# Shaping a minibinder for rice ORR29

The target is the response regulatory domain of the rice two-component response regulator ORR29: SAMVIDEDKCHADSTSYMLSAELNFSVTVFTSPIKALDFLQNHAEGVDLVLADVHMEEMNGFDFLKVARELHKSIQVIMMSTETTMYTMKRCVKLGAQFLVNKPLDAGTIKNLWQYVD

The starting design is a 77-residue minibinder: SEEEREIYARAERLYREMMELVERMEISEEDREALREFLREQRASGLKYFIALLFIPGFDVEEYVRRLARRYRRLRQ

Backbone model:
């Protein structure tokens, strides 16, 4: 199963729909990174992949990534951003993310996420 | 910048190394062609995929390619 965290409800739902349609994932959506972290404390064994926005006002995506990785070191996180500069990519991956994808996500990007799920 | 150009060059070399590993693997020709297509597709989209791999601490390209093949096979089952 997968988890999507994006404070923009419309983008979060769109991402969720594509994951379900293209990869047949069971998807849980959060618009609050803090609530997502609370969920992970209690349910992380069931989450194979997390897609999280870099730019969140409640808690920026880099801080979310750090905490999520501390909770579950094996969790696979893909960051999402409208800005996919080399600096941002390097920062995400060094903090433990698997990749950084450009928003808005297209079907091709979603279809390639198979590589991050066992 | 020159740093950026070097990173792109390293990413291109990584792509070629991964393609060579795919050619040497003991896998079906169906799986081999699928992995070729995947890697070509990532290269054609720019080098972002390979650049991300360069930044992974302790990255082991052989282990990574074997994992891709394993996950691809699972996807097709």
């Amino acid at each position: 199963s997968a988890m999507v965290i994006d404070e923009d409800k419309c983008h979060a739902d769109s991402t969720s729909y594509m994951l379900s349609a293209e990869l047949n994932f069971s998807v849980t959506v959060f618009t609050s990174p803090i609530k997502a972290l609370d969920f992970l404390q209690n349910h992380a064994e069931g989450v194979d992949l997390v897609l999280a926005d870099v730019h969140m006002e409640e808690m920026n995506g880099f801080d979310f990534l750090k905490v999520a990785r501390e909770l579950h070191k094996s969790i696979q996180v893909i960051m999402m951003s409208t800005e996919t500069t080399m600096y941002t990519m390097k920062r995400c991956v060094k903090l433990g993310a698997q990749f950084l994808v450009n928003k808005p996500l297209d079907a091709g990007t979603i279809k390639n996420l198979w590589q991050y799920v066992d | 910048s020159e740093e950026e150009r070097e990173i792109y060059a390293r990413a291109e070399r990584l792509y070629r190394e991964m393609m060579e590993l795919v050619e040497r693997m003991e896998i079906s020709e169906e799986d081999r062609e699928a992995l070729r297509e995947f890697l070509r597709e990532q290269r054609a989209s720019g080098l972002k995929y390979f650049i991300a791999l360069l930044f992974i601490p302790g990255f082991d390209v052989e282990e990574y390619v074997r994992r891709l093949a394993r996950r691809y096979r699972r996807l097709r089952q």

The site combines a hydrophobic patch (target Met86, Met89, Val93 and Phe99) with a stretch bearing Trp114, Gln115 and Asp118. Binder helices 1 and 3 cover the patch, while helices 2 and 4 meet Trp114 and its neighbours.

All structures and outcomes here are computed predictions, with no experiment behind them. Each step makes substitutions in the current lead, the best binder so far, and is compared with it.

## Helices 3 and 4 and their neighbours

What happens when arginine 71 changes to valine?

The variant is predicted to bind more weakly and is dropped. Arg71 lies against target Trp114, Gln115 and Tyr116, hydrogen bonds to the Gln115 backbone and forms a salt bridge with Asp118. Valine's side chain can make neither polar link, but no reliable pose emerges to show the cause.

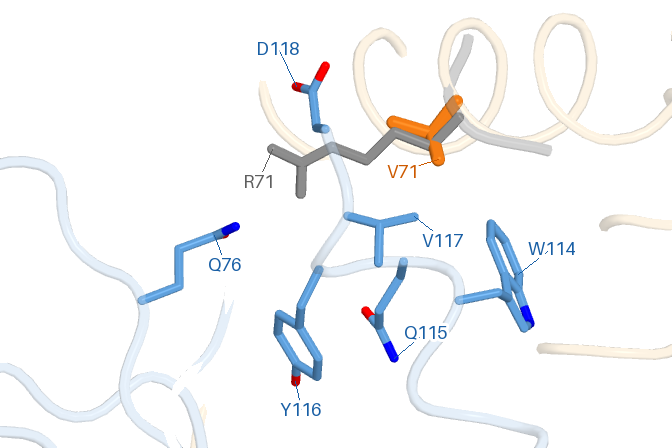
Arginine 71 to valine, with the old side chain gray, the new one orange and target residues, including Trp114, Gln115 and Asp118, blue. Each close-up shows one of several predicted models, with close polar atoms joined by dashes; the description keeps to bonds found in a majority of the models.

What about tyrosine 49 to proline with arginine 71 to alanine?

Predicted binding is about the same, and the lead stays. Pro49 still touches target Phe99 but loses Gln115, while Ala71 touches Trp114 and Gln115 without arginine's polar links. New hydrogen bonds may compensate, from binder Gln42 to target Asn112 and from binder Lys48 to the backbone of target Thr84.

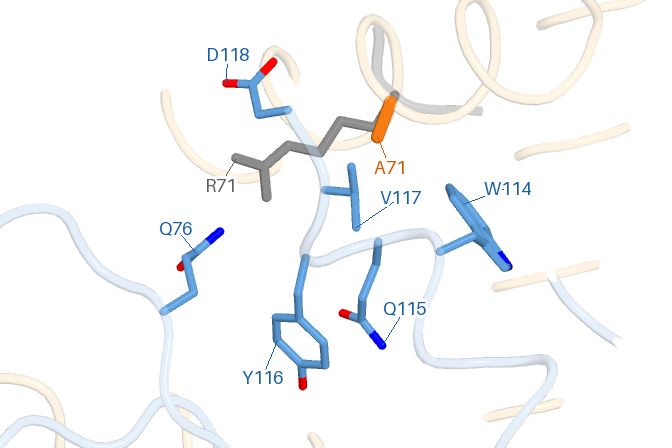
Arginine 71 to alanine, beside target Trp114, Gln115 and Asp118.

How does glutamate 41 to glutamine fare with lysine 48 to tyrosine?

Modelled binding is essentially unchanged, so neither is kept. Position 41 only grazes target Asn112 either way. Tyr48 replaces a hydrogen bond to target Thr84 with packing against Thr84, Met89 and Phe99, possibly an even trade.

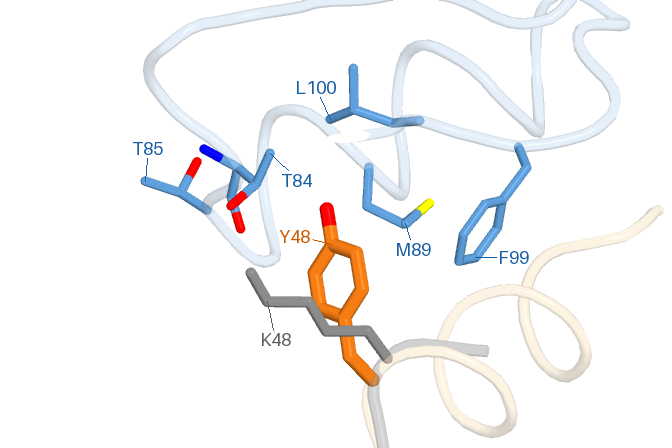
Lysine 48 to tyrosine, near target Thr84, Met89 and Phe99.

And if lysine 48 to tyrosine comes with glutamate 4 to proline?

This pair is predicted to bind more weakly and is set aside, its pose uncertain. In the lead, Glu4 rests on target Met86. Since Tyr48 is tolerated in the previous step, suspicion falls on proline, which may remove that contact or disturb helix 1.

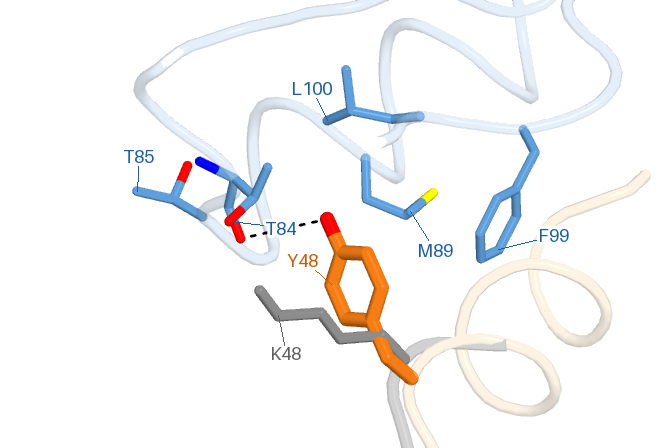
Lysine 48 to tyrosine, with target Thr84, Met89, Phe99 and Leu100.

What follows from lysine 48 to alanine plus leucine 68 to methionine?

Weaker binding is predicted, and the lead stands. The variant cannot be placed reliably. Alanine cannot supply lysine's hydrogen bond to target Thr84, and flexible methionine may fit target Trp114 and Gln115 less well than leucine, so either could be responsible.

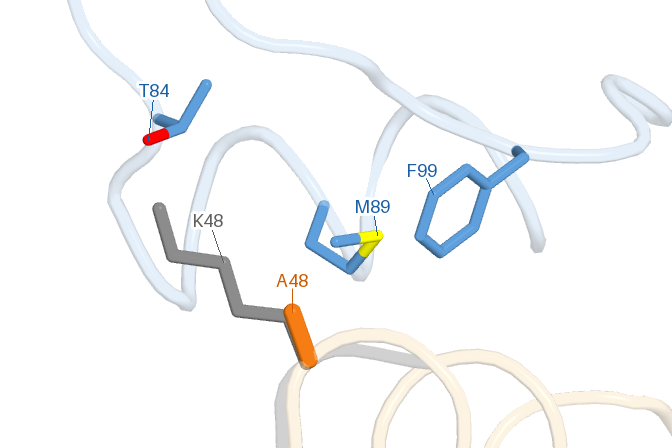
Lysine 48 to alanine, near target Thr84, Met89 and Phe99.

What do lysine 48 to serine and arginine 71 to leucine do together?

The design is expected to bind more weakly and is discarded. Its contacts are uncertain, but both side chains become shorter and uncharged, which may cost the polar links to target Thr84, Gln115 and Asp118.

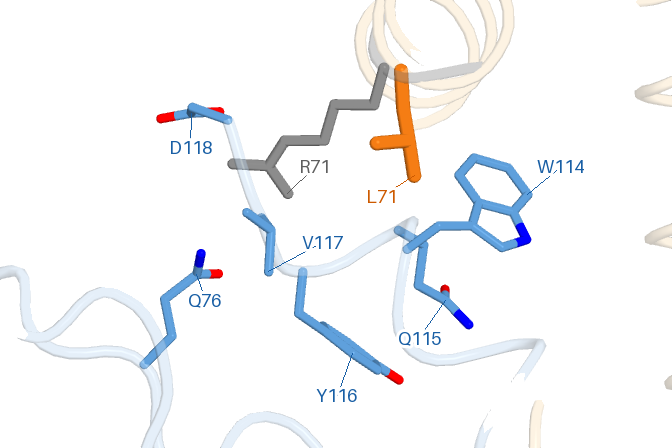
Arginine 71 to leucine, overlaid on the earlier pose near target Trp114, Gln115 and Asp118.

How about lysine 48 to arginine with tyrosine 72 to glutamate?

The prediction is weaker binding, with no dependable pose, so the lead is unchanged. Arginine preserves the charge near target Thr84, whereas glutamate removes an aromatic ring from target Trp114. The lost ring seems the likelier cause, though this step does not separate them.

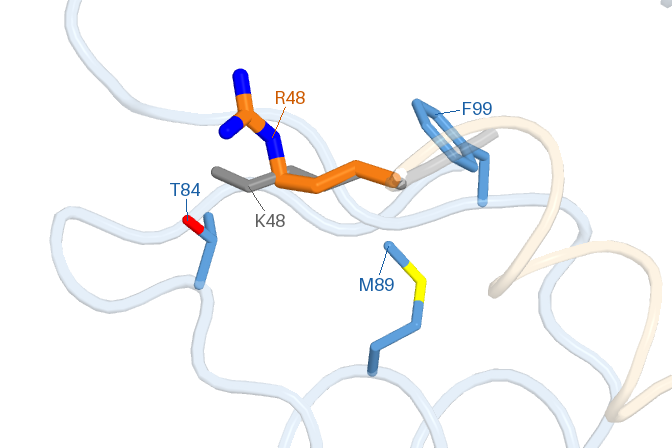
Lysine 48 to arginine, overlaid on the earlier pose near target Thr84, Met89 and Phe99.

What comes of isoleucine 7 to tyrosine and arginine 71 to tyrosine?

The variant is predicted to bind more weakly and is not kept. Binder Ile7 sits against target Met86, where a ring might crowd, and Tyr71 cannot form a salt bridge with target Asp118. Without a trustworthy pose, both explanations are tentative.

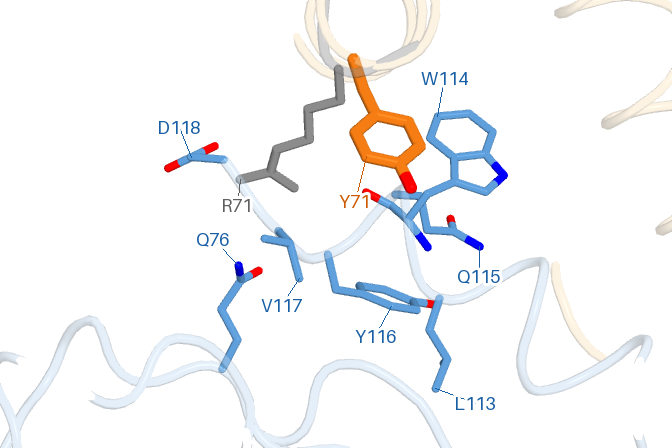
Arginine 71 to tyrosine, overlaid on the earlier pose near target Trp114, Tyr116 and Asp118.

And lysine 48 to isoleucine with arginine 71 to leucine?

Computed binding is weaker, leaving the lead in place. No clear arrangement emerges, but hydrophobic side chains may be poor replacements for those reaching target Thr84 and Asp118.

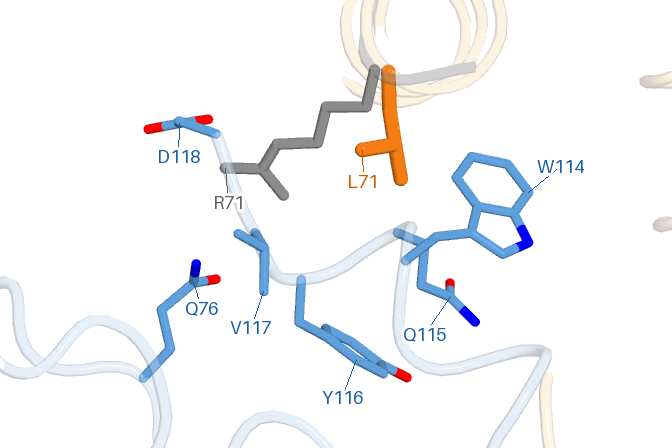
Arginine 71 to leucine, placed on the earlier pose beside target Gln115, Tyr116 and Asp118.

## Around target Trp114 and Gln115

What is the effect of aspartate 60 to asparagine with tyrosine 72 to tryptophan?

This design is predicted to bind more tightly and becomes the current lead. Loop position 60 has no lasting target contact in either form, while position 72 meets target Trp114 in both. The larger ring may pack better, although a contribution from Asn60 cannot be excluded.

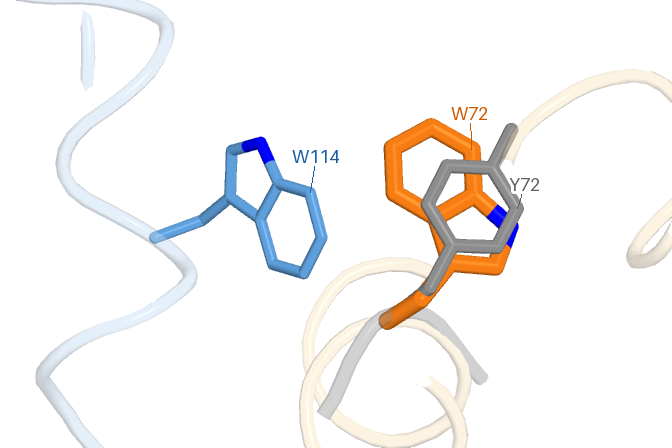
Tyrosine 72 to tryptophan, beside target Trp114.

How do phenylalanine 38 to tyrosine and leucine 75 to arginine fare?

Predicted binding is far weaker, and both are dropped. In the lead, Phe38 contacts target Asn112 and Trp114, and Leu75 also leans on that tryptophan. The variant's pose is unresolved, but added polarity may spoil this hydrophobic cluster.

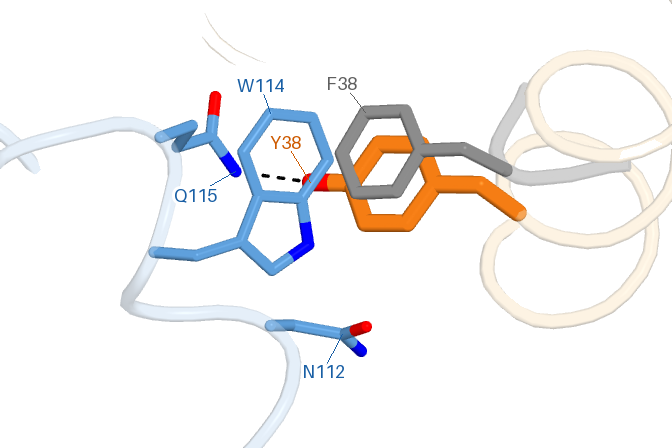
Phenylalanine 38 to tyrosine, near target Asn112, Trp114 and Gln115.

What does tyrosine 49 to tryptophan do alone?

The binder is predicted to bind far more tightly, and Trp49 joins the lead. Like tyrosine, it lies against target Phe99 and Gln115 and hydrogen bonds to Gln115. Those unchanged partners do not explain the gain, but the broader indole plausibly fills the space better.

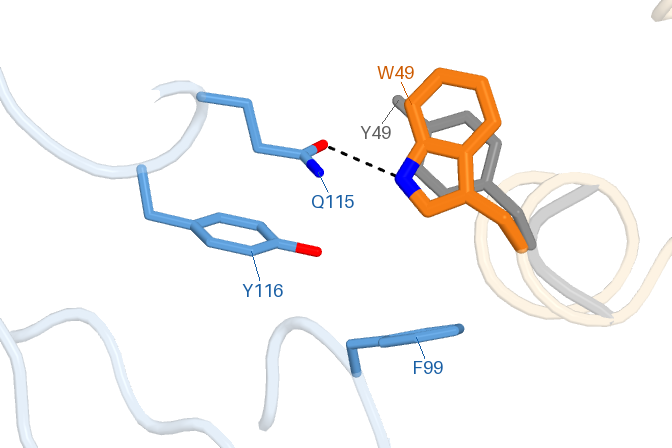
Tyrosine 49 to tryptophan, with target Phe99, Gln115 and Tyr116.

What about tyrosine 64 to phenylalanine plus leucine 68 to phenylalanine?

Much weaker binding is expected, so neither carries forward. Phe64 lacks the hydroxyl that bonds to target Gln115, and Phe68 may crowd target Trp114 and Gln115 where leucine fits. There is no settled pose to confirm either idea.

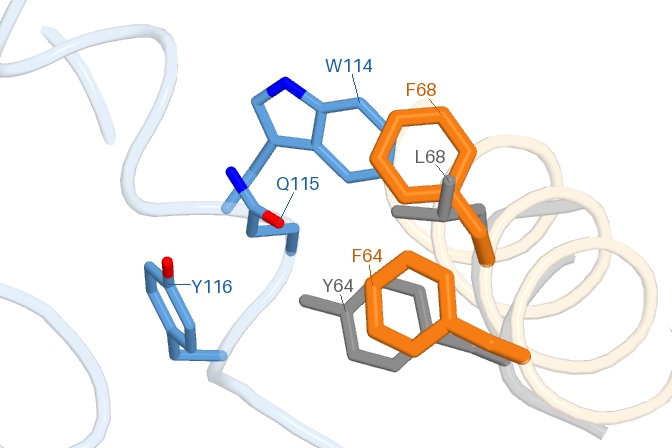
Tyrosine 64 and leucine 68 to phenylalanine, near target Trp114, Gln115 and Tyr116.

What happens with phenylalanine 38 to arginine and glutamate 41 to glutamine?

The pair is predicted to bind far more weakly and is discarded. Arg38 keeps target Trp114 but loses Asn112, and Gln41 has no stable contact. Binder Trp49 loses target Gln115, and binder Arg71 leaves Trp114. New contacts from binder Gln42, Ser45 and Lys48 apparently cannot compensate. Because Gln41 is tolerated earlier, the charge at 38 is the likelier cause.

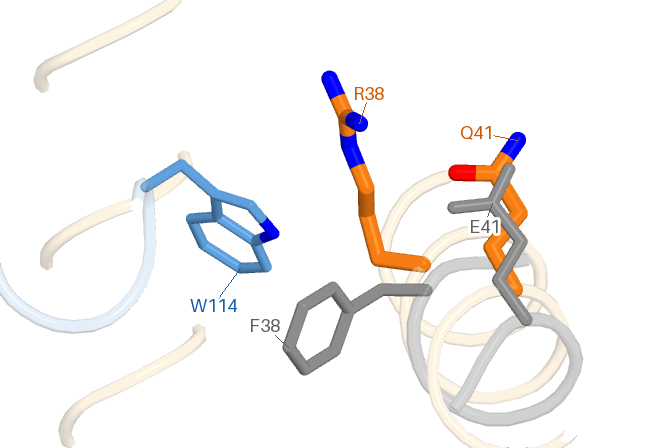
Phenylalanine 38 to arginine and glutamate 41 to glutamine near target Trp114, with the old binder overlaid on the new pose.

And leucine 68 to phenylalanine by itself?

Modelled binding is far weaker, and the lead holds. This substitution is thus damaging even with binder Tyr64 intact. The pose is uncertain, but leucine's space against target Trp114 and Gln115 may not accommodate a rigid ring.

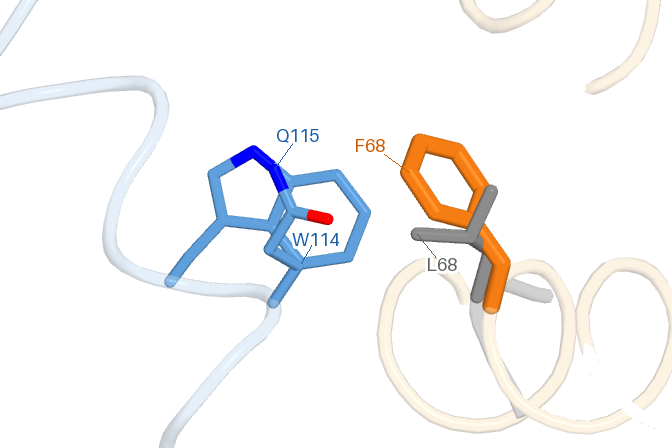
Leucine 68 to phenylalanine, beside target Trp114 and Gln115.

## The edges of the site

What results from lysine 48 to arginine with leucine 75 to phenylalanine?

The design is predicted to bind more tightly and takes the lead. Lys48 only brushes the target in the preceding lead, whereas Arg48 lies against target Met89 and Phe99 and hydrogen bonds to the Leu100 backbone. Phe75 keeps target Trp114 and adds Leu23. Binder Phe38 and Phe55 gain packing on target Gln115 and Met89 respectively, while binder Tyr64 loses its bond to Gln115. Longer reach may help at either substituted position.

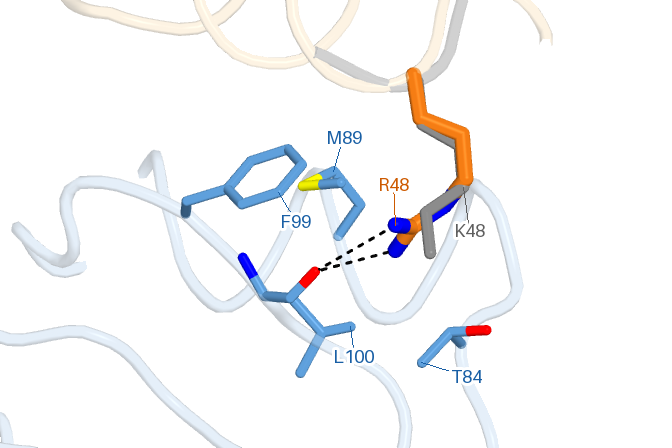
Lysine 48 to arginine, with target Thr84, Met89, Phe99 and Leu100.

## The whole interface

The best design carries Arg48, Trp49, Asn60, Trp72 and Phe75, has a confidently modelled interface and is predicted to bind far more tightly than the start: SEEEREIYARAERLYREMMELVERMEISEEDREALREFLREQRASGLRWFIALLFIPGFNVEEYVRRLARRWRRFRQ

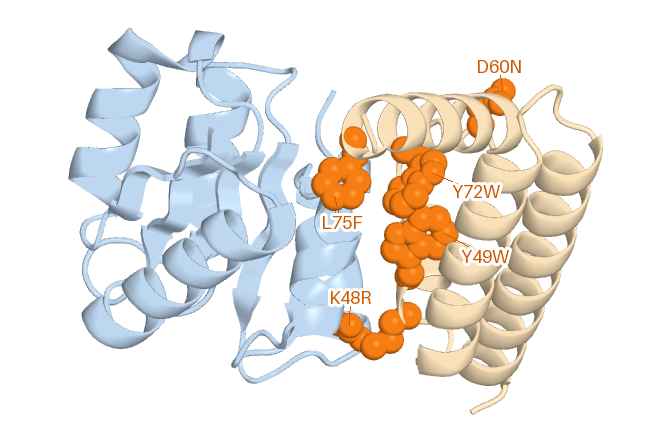
The final complex, with the target pale blue, the binder pale orange and side chains that differ from the start as orange spheres.

What does this target want from a binder?

The predictions favor hydrophobic side chains around target Trp114, supplied by binder Phe38, Leu68, Trp72 and Phe75. Binder Ile7, Tyr8, Ala52, Phe55 and Ile56 cover the hydrophobic patch. Tryptophan at 49, spanning target Phe99 and Gln115, is the clearest single gain.

They also favor arginine at 71, which reaches target Asp118 and the Gln115 backbone, although alanine is tolerated there alongside Pro49. Arginine at 48 similarly combines packing with a backbone hydrogen bond, but its benefit appears only together with Phe75.

The predictions argue against phenylalanine at 68 and valine at 71. On the less direct evidence of paired substitutions, they also disfavor leucine or tyrosine at 71 and added charge or polarity at 38, 72 and 75.